Side-chain recognition between a minibinder and ribosomal protein uL13

An arginine next to a glycine, near the start of a helix, marked one edge of the site on the target, the bacterial large ribosomal subunit protein uL13. Beyond it lay hydrophobic helical surfaces and loops rich in lysine and tyrosine.

Target sequence: MKRKKQVANIVVRAVHEIDAAGRAPGRVATEVAMILRGKNKADFSPHIDNGDNVVVLNTSKLKFTGKKLVQKDYRYHTLYPGGLKKTSMKKVFENNPTDVIKKAVYGMLPKNRLREEMMKRLTIKA

Starting minibinder sequence: SEFMDRLYNFIAFLYYLLYEVRKEPRLMRRVVRELYRILRRLTRLMRRLERAGGRPDEDARREYRRLERELYDIYEEIENA

Structure prediction before any mutation:
Amino acid sequence: MKRKKQVANIVVRAVHEIDAAGRAPGRVATEVAMILRGKNKADFSPHIDNGDNVVVLNTSKLKFTGKKLVQKDYRYHTLYPGGLKKTSMKKVFENNPTDVIKKAVYGMLPKNRLREEMMKRLTIKA
Amino acid sequence: SEFMDRLYNFIAFLYYLLYEVRKEPRLMRRVVRELYRILRRLTRLMRRLERAGGRPDEDARREYRRLERELYDIYEEIENA
Repeated sequence: MKRKKQVANIVVRAVHEIDAAGRAPGRVATEVAMILRGKNKADFSPHIDNGDNVVVLNTSKLKFTGKKLVQKDYRYHTLYPGGLKKTSMKKVFENNPTDVIKKAVYGMLPKNRLREEMMKRLTIKA
Repeated sequence: SEFMDRLYNFIAFLYYLLYEVRKEPRLMRRVVRELYRILRRLTRLMRRLERAGGRPDEDARREYRRLERELYDIYEEIENA
């Protein structure tokens, strides 16, 4: 009987809560990405999506260290006609903390079809 | 350390920018390439400092400032295009 085959195909997904208060967004995003990929687990395999669920709390209380970078206006050009968009790192992080974490995690995940499924396991609360 | 936190925030900000510029990949191809170059160098710096206990030396501070200036130069190029 092939019990090993049946056990190997079953993915058990825990729920991890991460408190973002007082933490750097990049550190939070790195930890989230590791858990979503399952790299924190001893049975990690790049062929199997064995990652866990992640809930990130208190993203409105993220820590912005490096005051010069946070305070500078970083502009980027939108490529639609007539568009030049001005924003600063401080404004982005203050107004869109959930969005910053989500987009950072997205960039850190492997660029394959599993990424969207990994992102579905991420919940972010302000 | 405070320097490490700035480094992580810089990396997170670069991923945010890469997500935004990828919406317009044909006109932003060079920008995307340059942002990835900065990101790779920041990531390499981050890993080196993590192995060294998170204490930046003057070379690390100089590299950080260089990378920050390179990002600012990219913005100026976009603004002038």

All structures and outcomes described here were computed, and none was measured.

The binder had 81 residues in three helices. Helix 1 supplied most of the starting interface, running from that arginine, target Arg27, to target Lys103 and Tyr106, while helix 3 lay against the loop bearing target Tyr74. Each trial altered the best design so far, the incumbent, and was compared with it.

Trial 1. Arg22Trp/Leu71Arg came out far behind the starting design in the prediction. Binder Arg22 had grazed target Tyr106, and binder Leu71 had rested against target Tyr74. The variant could not be placed reliably. Putting a charge into a hydrophobic contact may have hurt, but its effect could not be separated from that of the bulky tryptophan.

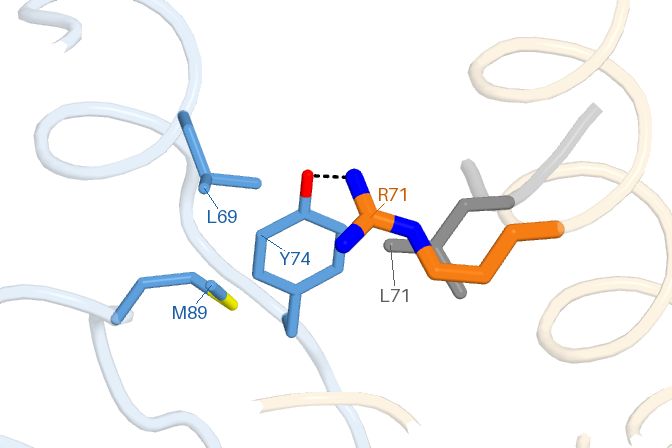
Leu71Arg, with the old side chain in gray, the new one in orange, and target Leu69, Tyr74 and Met89 in blue. Each close-up shows one of several predicted models, with close polar atoms joined by dashes; only those that persist from model to model count as bonds in the text.

Trial 2. Ala12Asn/Met28Thr also fell far behind. Binder Ala12 had lightly touched target Gly26 and Ala104, while Met28, on helix 2, had leaned on target Leu79. No dependable arrangement of the complex emerged. Asparagine may have been too large and polar for the alanine's niche, or threonine too short to reach the leucine.

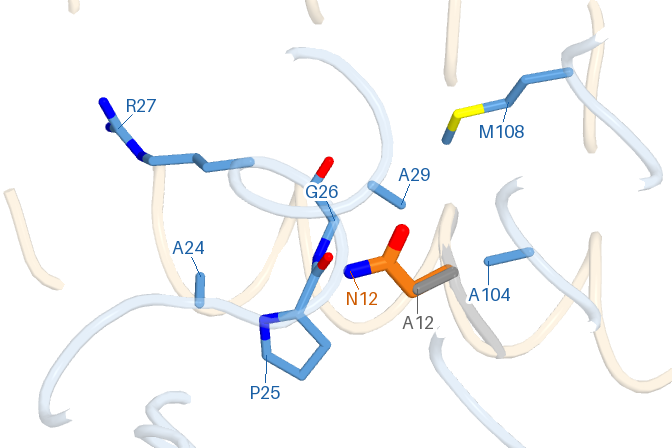
Ala12Asn laid onto the earlier pose, near target Gly26, Ala104 and Met108.

Trial 3. The prediction put Tyr15Ser/Leu17Tyr behind the incumbent. The ring of binder Tyr15 had covered target Ala104, Gly107 and Met108, a surface that serine only skimmed. The new Tyr17 formed a hydrogen bond to the backbone of target Arg75, and the binder shifted. Lost ring packing plausibly outweighed that bond, although neither substitution was tested alone.

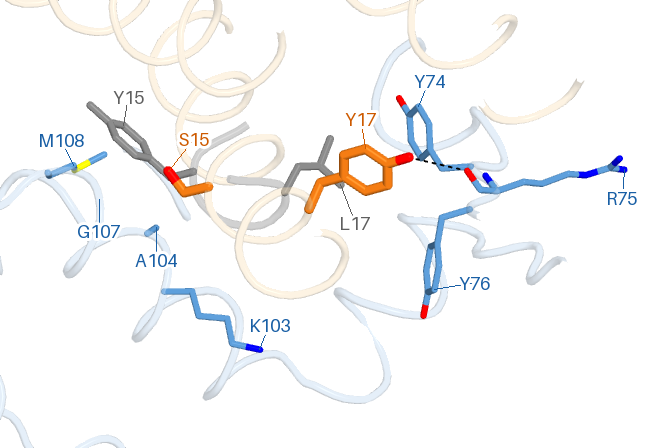
Tyr15Ser/Leu17Tyr with target Arg75, Tyr76, Ala104, Gly107 and Met108.

Trial 4. Leu71Phe came out about level and was not retained. Phenylalanine kept the leucine's contact with target Tyr74 and also reached target Leu69. The position seemed to tolerate a larger hydrophobic group without profiting from it.

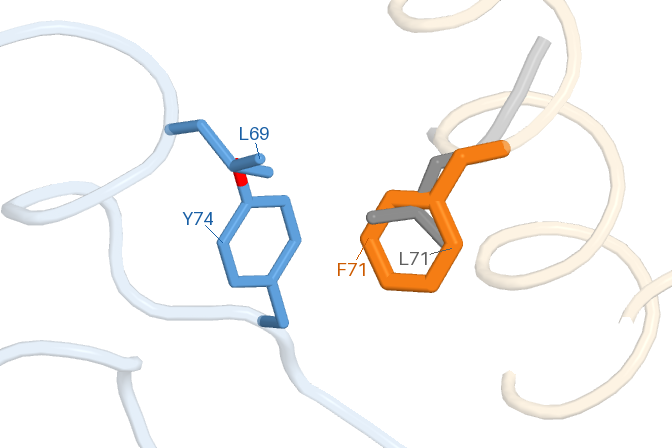
Leu71Phe beside target Leu69 and Tyr74.

Trial 5. Glu20Phe roughly tied with the incumbent, which stayed in place. Binder Glu20 had formed a salt bridge with target Lys103 while sitting near the like charge of target Asp99. Phenylalanine lay against the lysine instead. Removing an attraction and a repulsion together may have left the balance unchanged.

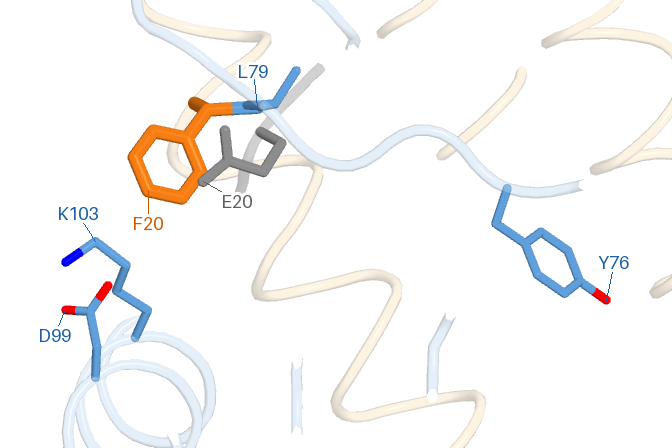
Glu20Phe with target Tyr76, Leu79, Asp99 and Lys103.

Trial 6. Thr43Asn/Tyr72Met came out ahead in the prediction and became the incumbent. Binder position 43 made no persistent contact in either form. Tyr72 had made none either, but the flexible methionine settled against target Lys72 and Tyr74, and binder Tyr8 gained a contact with target Thr30. The new packing on helix 3 offered a plausible explanation, though the two substitutions were not separated.

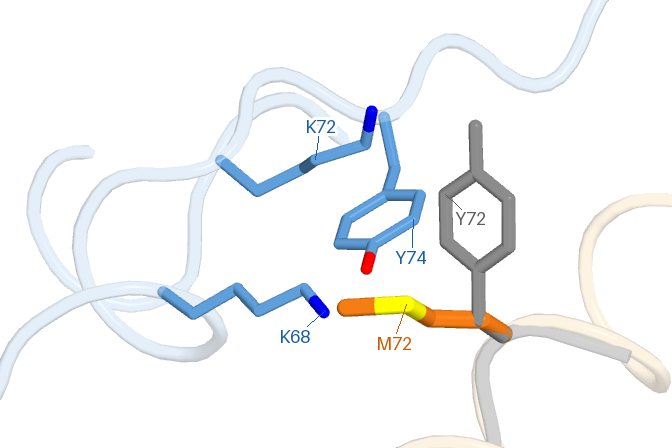
Binder Tyr72Met near target Lys68, Lys72 and Tyr74.

Trial 7. Asp5Trp finished far behind. In the incumbent, binder Asp5 touched target Ala24 and formed salt bridges with target Arg27 and Lys63. Tryptophan lay against Lys63 but could pair with neither charge. Nearby contacts rearranged, and binder Asn9 lost its hydrogen bond to the backbone of target Gly26. This basic corner appeared to prefer a small acid to a large ring.

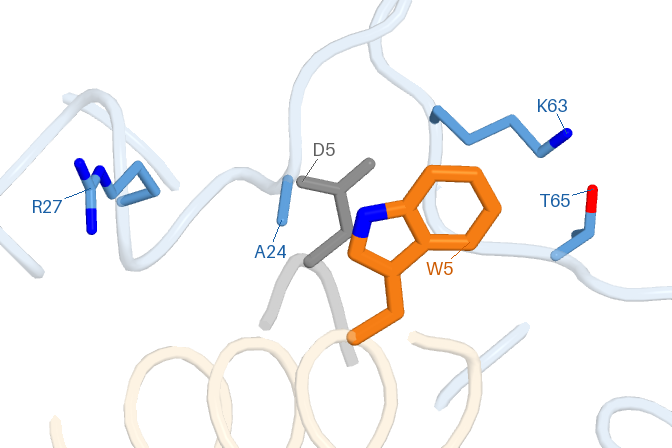
Asp5Trp among target Ala24, Arg27, Lys63 and Thr65.

Trial 8. With Ala12Leu/Phe13Gly, the design dropped far behind. Binder Ala12 had sat just within reach of target Gly26, Ala104 and Met108, and binder Phe13 had pressed against target Met89. The variant's placement was uncertain. Leucine may have crowded a narrow space, while glycine removed a hydrophobic ring and could have destabilized the helix.

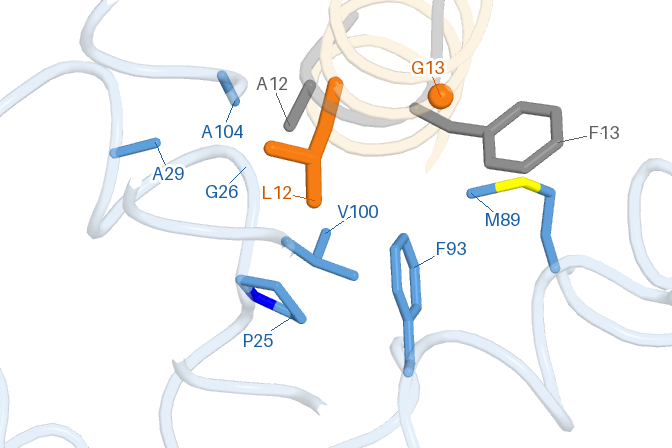
Ala12Leu/Phe13Gly with target Gly26, Met89, Phe93 and Ala104.

Trial 9. Phe10Leu moved ahead and was carried forward. Phenylalanine had contacted target Leu69, whereas leucine met target Met89 as the binder shifted. Binder Asn9 gained target Pro25, binder Met72 gained target Ser88, and binder Tyr75 exchanged target Tyr74 for Val92. The smaller hydrophobic side chain seemingly let helices 1 and 3 seat better around the target's Met89 helix.

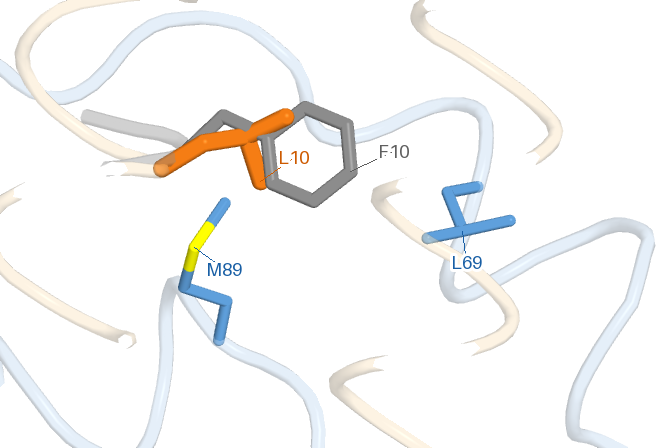
Phe10Leu with target Leu69 and Met89.

Trial 10. Leu49Met/Arg69His came out ahead, and both substitutions were kept. Binder position 49 had no lasting contact before or after. Binder Arg69 had only brushed target Asp73 and His77, but histidine rested against target Thr78, and binder Asp5 picked up target Thr65. A compact ring may have suited this loop better than a long cation, although an indirect contribution from Met49 remained possible.

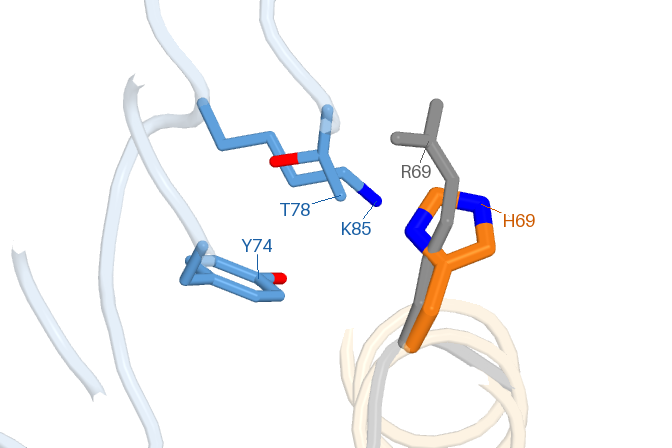
Arg69His, with the old binder laid onto the new pose, near target Tyr74, Thr78 and Lys85.

Trial 11. Tyr15Gln/Met72Arg landed far behind in the prediction. Glutamine kept the tyrosine's contacts with target Ala104 and Gly107 and added a hydrogen bond to the Gly107 backbone, but lost Met108. Binder Met72 had by then nestled among target Tyr74, Thr87, Ser88 and Met89, whereas arginine merely grazed target Gln71. The binder shifted, and reduced hydrophobic packing at either position could have been responsible.

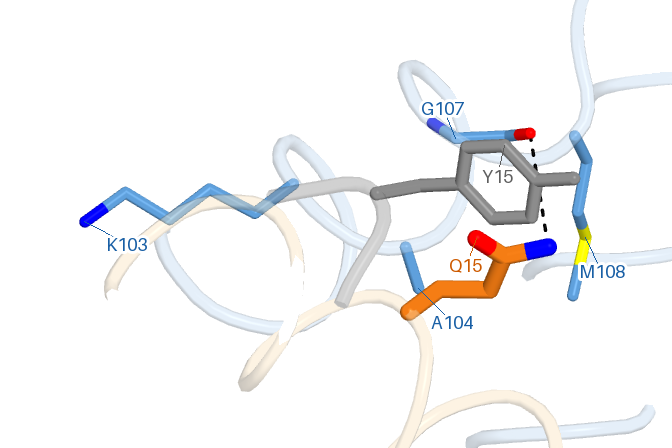
Tyr15Gln beside target Lys103, Ala104, Gly107 and Met108.

Trial 12. Asn9Leu/Asp73Glu ended far behind the incumbent. Binder Asn9 had touched target Pro25 and formed a hydrogen bond to the backbone of target Gly26. Leucine, whose side chain cannot make that bond, contacted target Met89 and Phe93 instead. Binder position 73 had no stable target contact in either form, so the lost bond was the likelier, though unproven, cause.

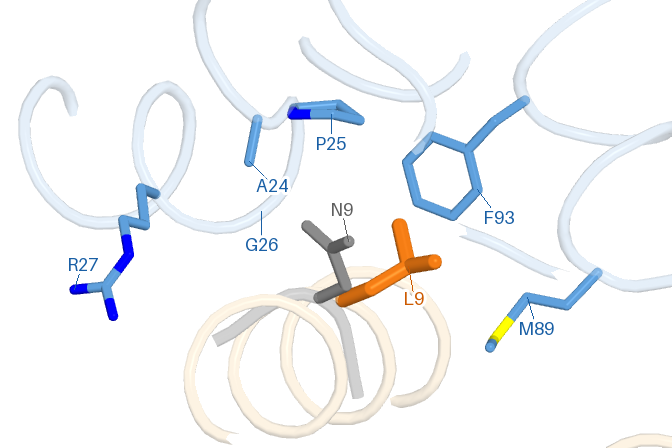
Asn9Leu with target Pro25, Gly26, Met89 and Phe93.

Trial 13. Tyr8Asn put the design far behind. Binder Tyr8 had spread across target Gly26, Arg27 and Thr30, and without it the complex could not be modelled with confidence. A glycine leaves a shallow surface that a broad ring can cover, and asparagine was probably too small and polar to do so.

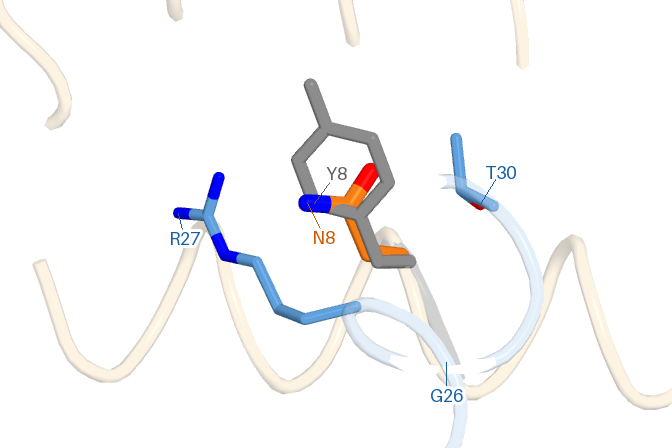
Tyr8Asn laid onto the earlier pose, with target Gly26, Arg27 and Thr30.

Trial 14. Leu10Glu/Tyr64Met came out far behind. Binder Leu10 had lain against target Met89, which binder Tyr64 also touched lightly. The variant adopted a different pose, with Glu10 in a salt bridge to target Lys103 and Met64 lacking a regular partner. A charge was probably unwelcome beside Met89, and the new ion pair did not rescue the design.

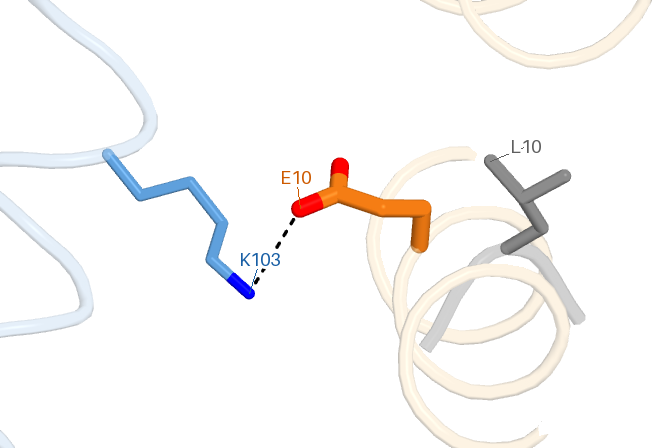
Leu10Glu and target Lys103, with the old binder laid onto the new pose.

Trial 15. The prediction placed Lys23Trp far behind. Binder Lys23 had been close to the like charge of target Lys103, so replacing it might have seemed helpful, yet the variant found no convincing position on the target. The contacts did not explain this result.

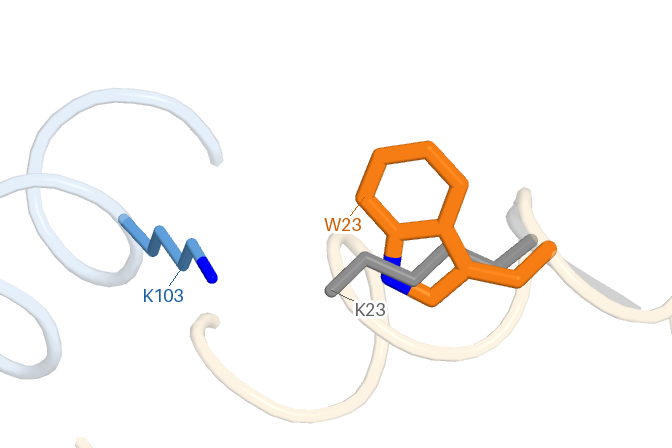
Lys23Trp laid onto the earlier pose, near target Lys103.

Trial 16. Ile11Arg/Glu24His came out ahead and replaced the incumbent. Binder position 11 traded a glancing contact with target Met108 for one with target Thr30. Position 24, in a binder loop, made no sustained contact either way, and binder Asp5 lost target Thr65. These small changes gave no clear reason for the gain.

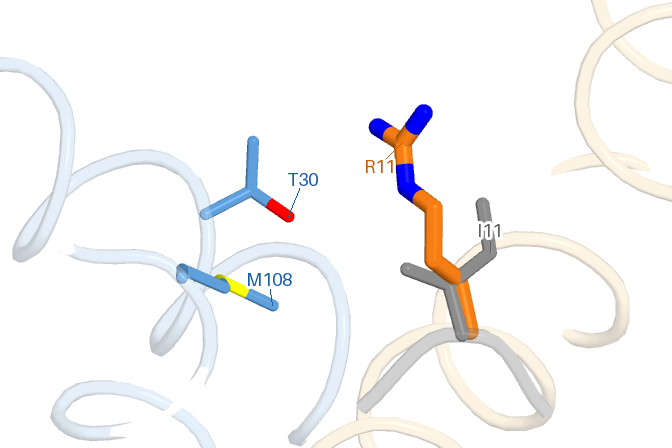
Ile11Arg with target Thr30 and Met108.

Trial 17. Asp5Tyr/Phe13Met fell far behind in the prediction. Binder Asp5 had paired with target Arg27, and binder Phe13 had fitted against target Met89, Val92 and Phe93. The variant's geometry was too uncertain to assign contacts. The result agreed with the earlier cost of an aromatic residue at position 5, but losing the phenylalanine ring may also have mattered.

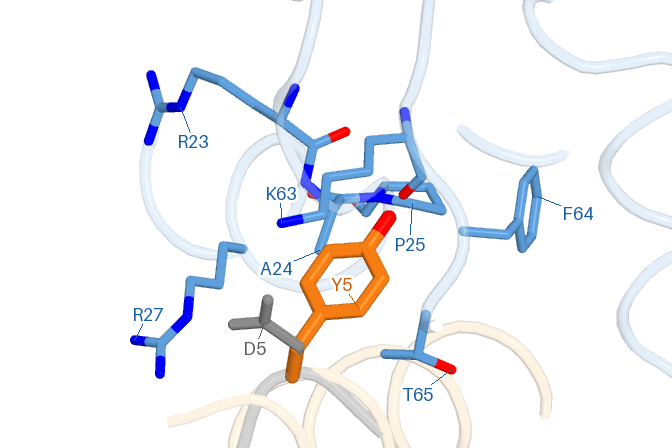
Asp5Tyr laid onto the earlier pose, among target Ala24, Arg27, Lys63 and Thr65.

Trial 18. Tyr19Phe/Glu68Asp finished far behind, conservative as both substitutions were. Binder Tyr19 had lain along target Lys103 and Tyr106, while binder Glu68 had scarcely reached target Met89. No reliable pose was obtained, and the earlier contacts did not reveal whether the missing hydroxyl or the shortened acid mattered more.

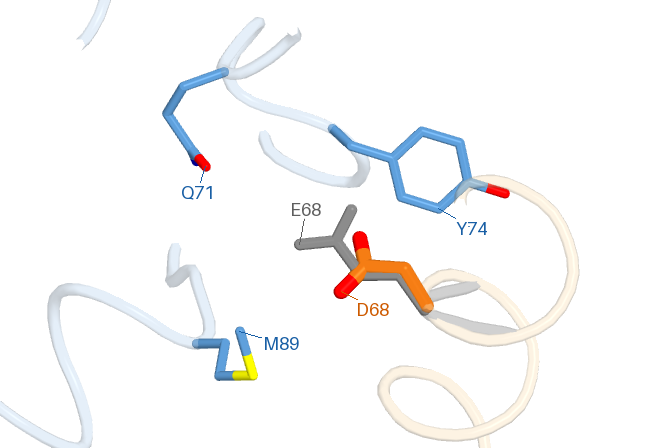
Glu68Asp laid onto the earlier pose, near target Gln71, Tyr74 and Met89.

Trial 19. Tyr8Ile/Arg11Asn came out far behind. Where binder Tyr8 had covered target Gly26, Arg27 and Thr30, isoleucine only brushed Thr30. The faint contact at binder position 11 moved from target Thr30 to Met108. As the pose shifted, binder Asp5 lost target Ala24, and binder Tyr36 lost its hydrogen bond to target Lys111. Taken with Tyr8Asn, this suggested that position 8 needed the breadth of a ring, although Asn11 may have shared the cost.

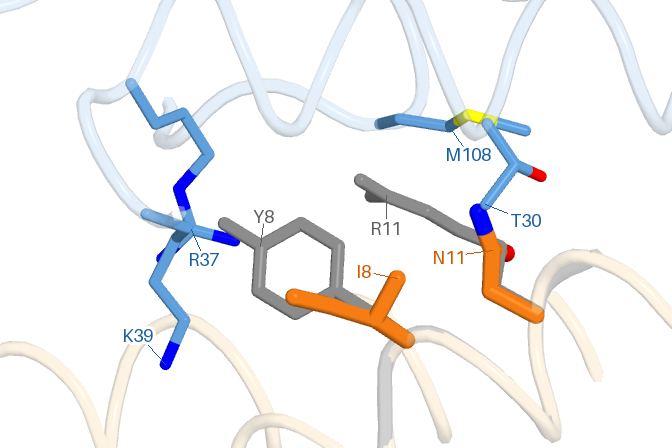
Tyr8Ile/Arg11Asn, with the old binder laid onto the new pose, near target Thr30, Arg37, Lys39 and Met108.

The best design overall was the incumbent from trial 16, carrying Phe10Leu/Ile11Arg/Glu24His/Thr43Asn/Leu49Met/Arg69His/Tyr72Met. It came out far ahead of the start in the prediction, with a confidently modelled interface.

Final sequence: SEFMDRLYNLRAFLYYLLYEVRKHPRLMRRVVRELYRILRRLNRLMRRMERAGGRPDEDARREYRRLEHELMDIYEEIENA

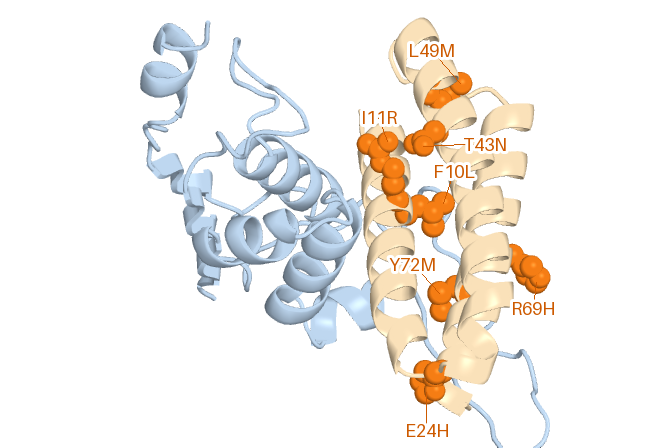
The whole final complex, with the target in pale blue, the binder in pale orange and the side chains that differ from the start as orange spheres.

The predictions favored a binder whose first helix matched successive patches of the target. At the Arg27 end, they favored a small acid at binder position 5 for the salt bridge, a broad ring at 8 over target Gly26 and Thr30, and an amide at 9 to bond with the Gly26 backbone. In the middle, the preferred designs had a small residue at 12, leucine at 10 against target Met89, and phenylalanine at 13 against target Met89, Val92 and Phe93. Further along, binder Tyr15, Tyr16 and Tyr19 covered the target helix from Val100 to Met108. On helix 3, the best design placed Met72 against target Thr87, Ser88 and Met89, and His69 against target Tyr74 and Arg75, with a hydrogen bond to the latter. Among these positions, only 5, 8 and 10 were tested singly, and Tyr16 was never varied.

The predictions tolerated phenylalanine at binder positions 20 and 71. They disfavored large rings at 5 or 23, and variants that put charge into the hydrophobic contacts at 10, 71 or 72, enlarged Ala12, or removed the rings at 8, 13 or 15. Overall, they favored well-fitted hydrophobic side chains across the middle of the site, with the polar contacts at target Gly26 and Arg27 kept intact.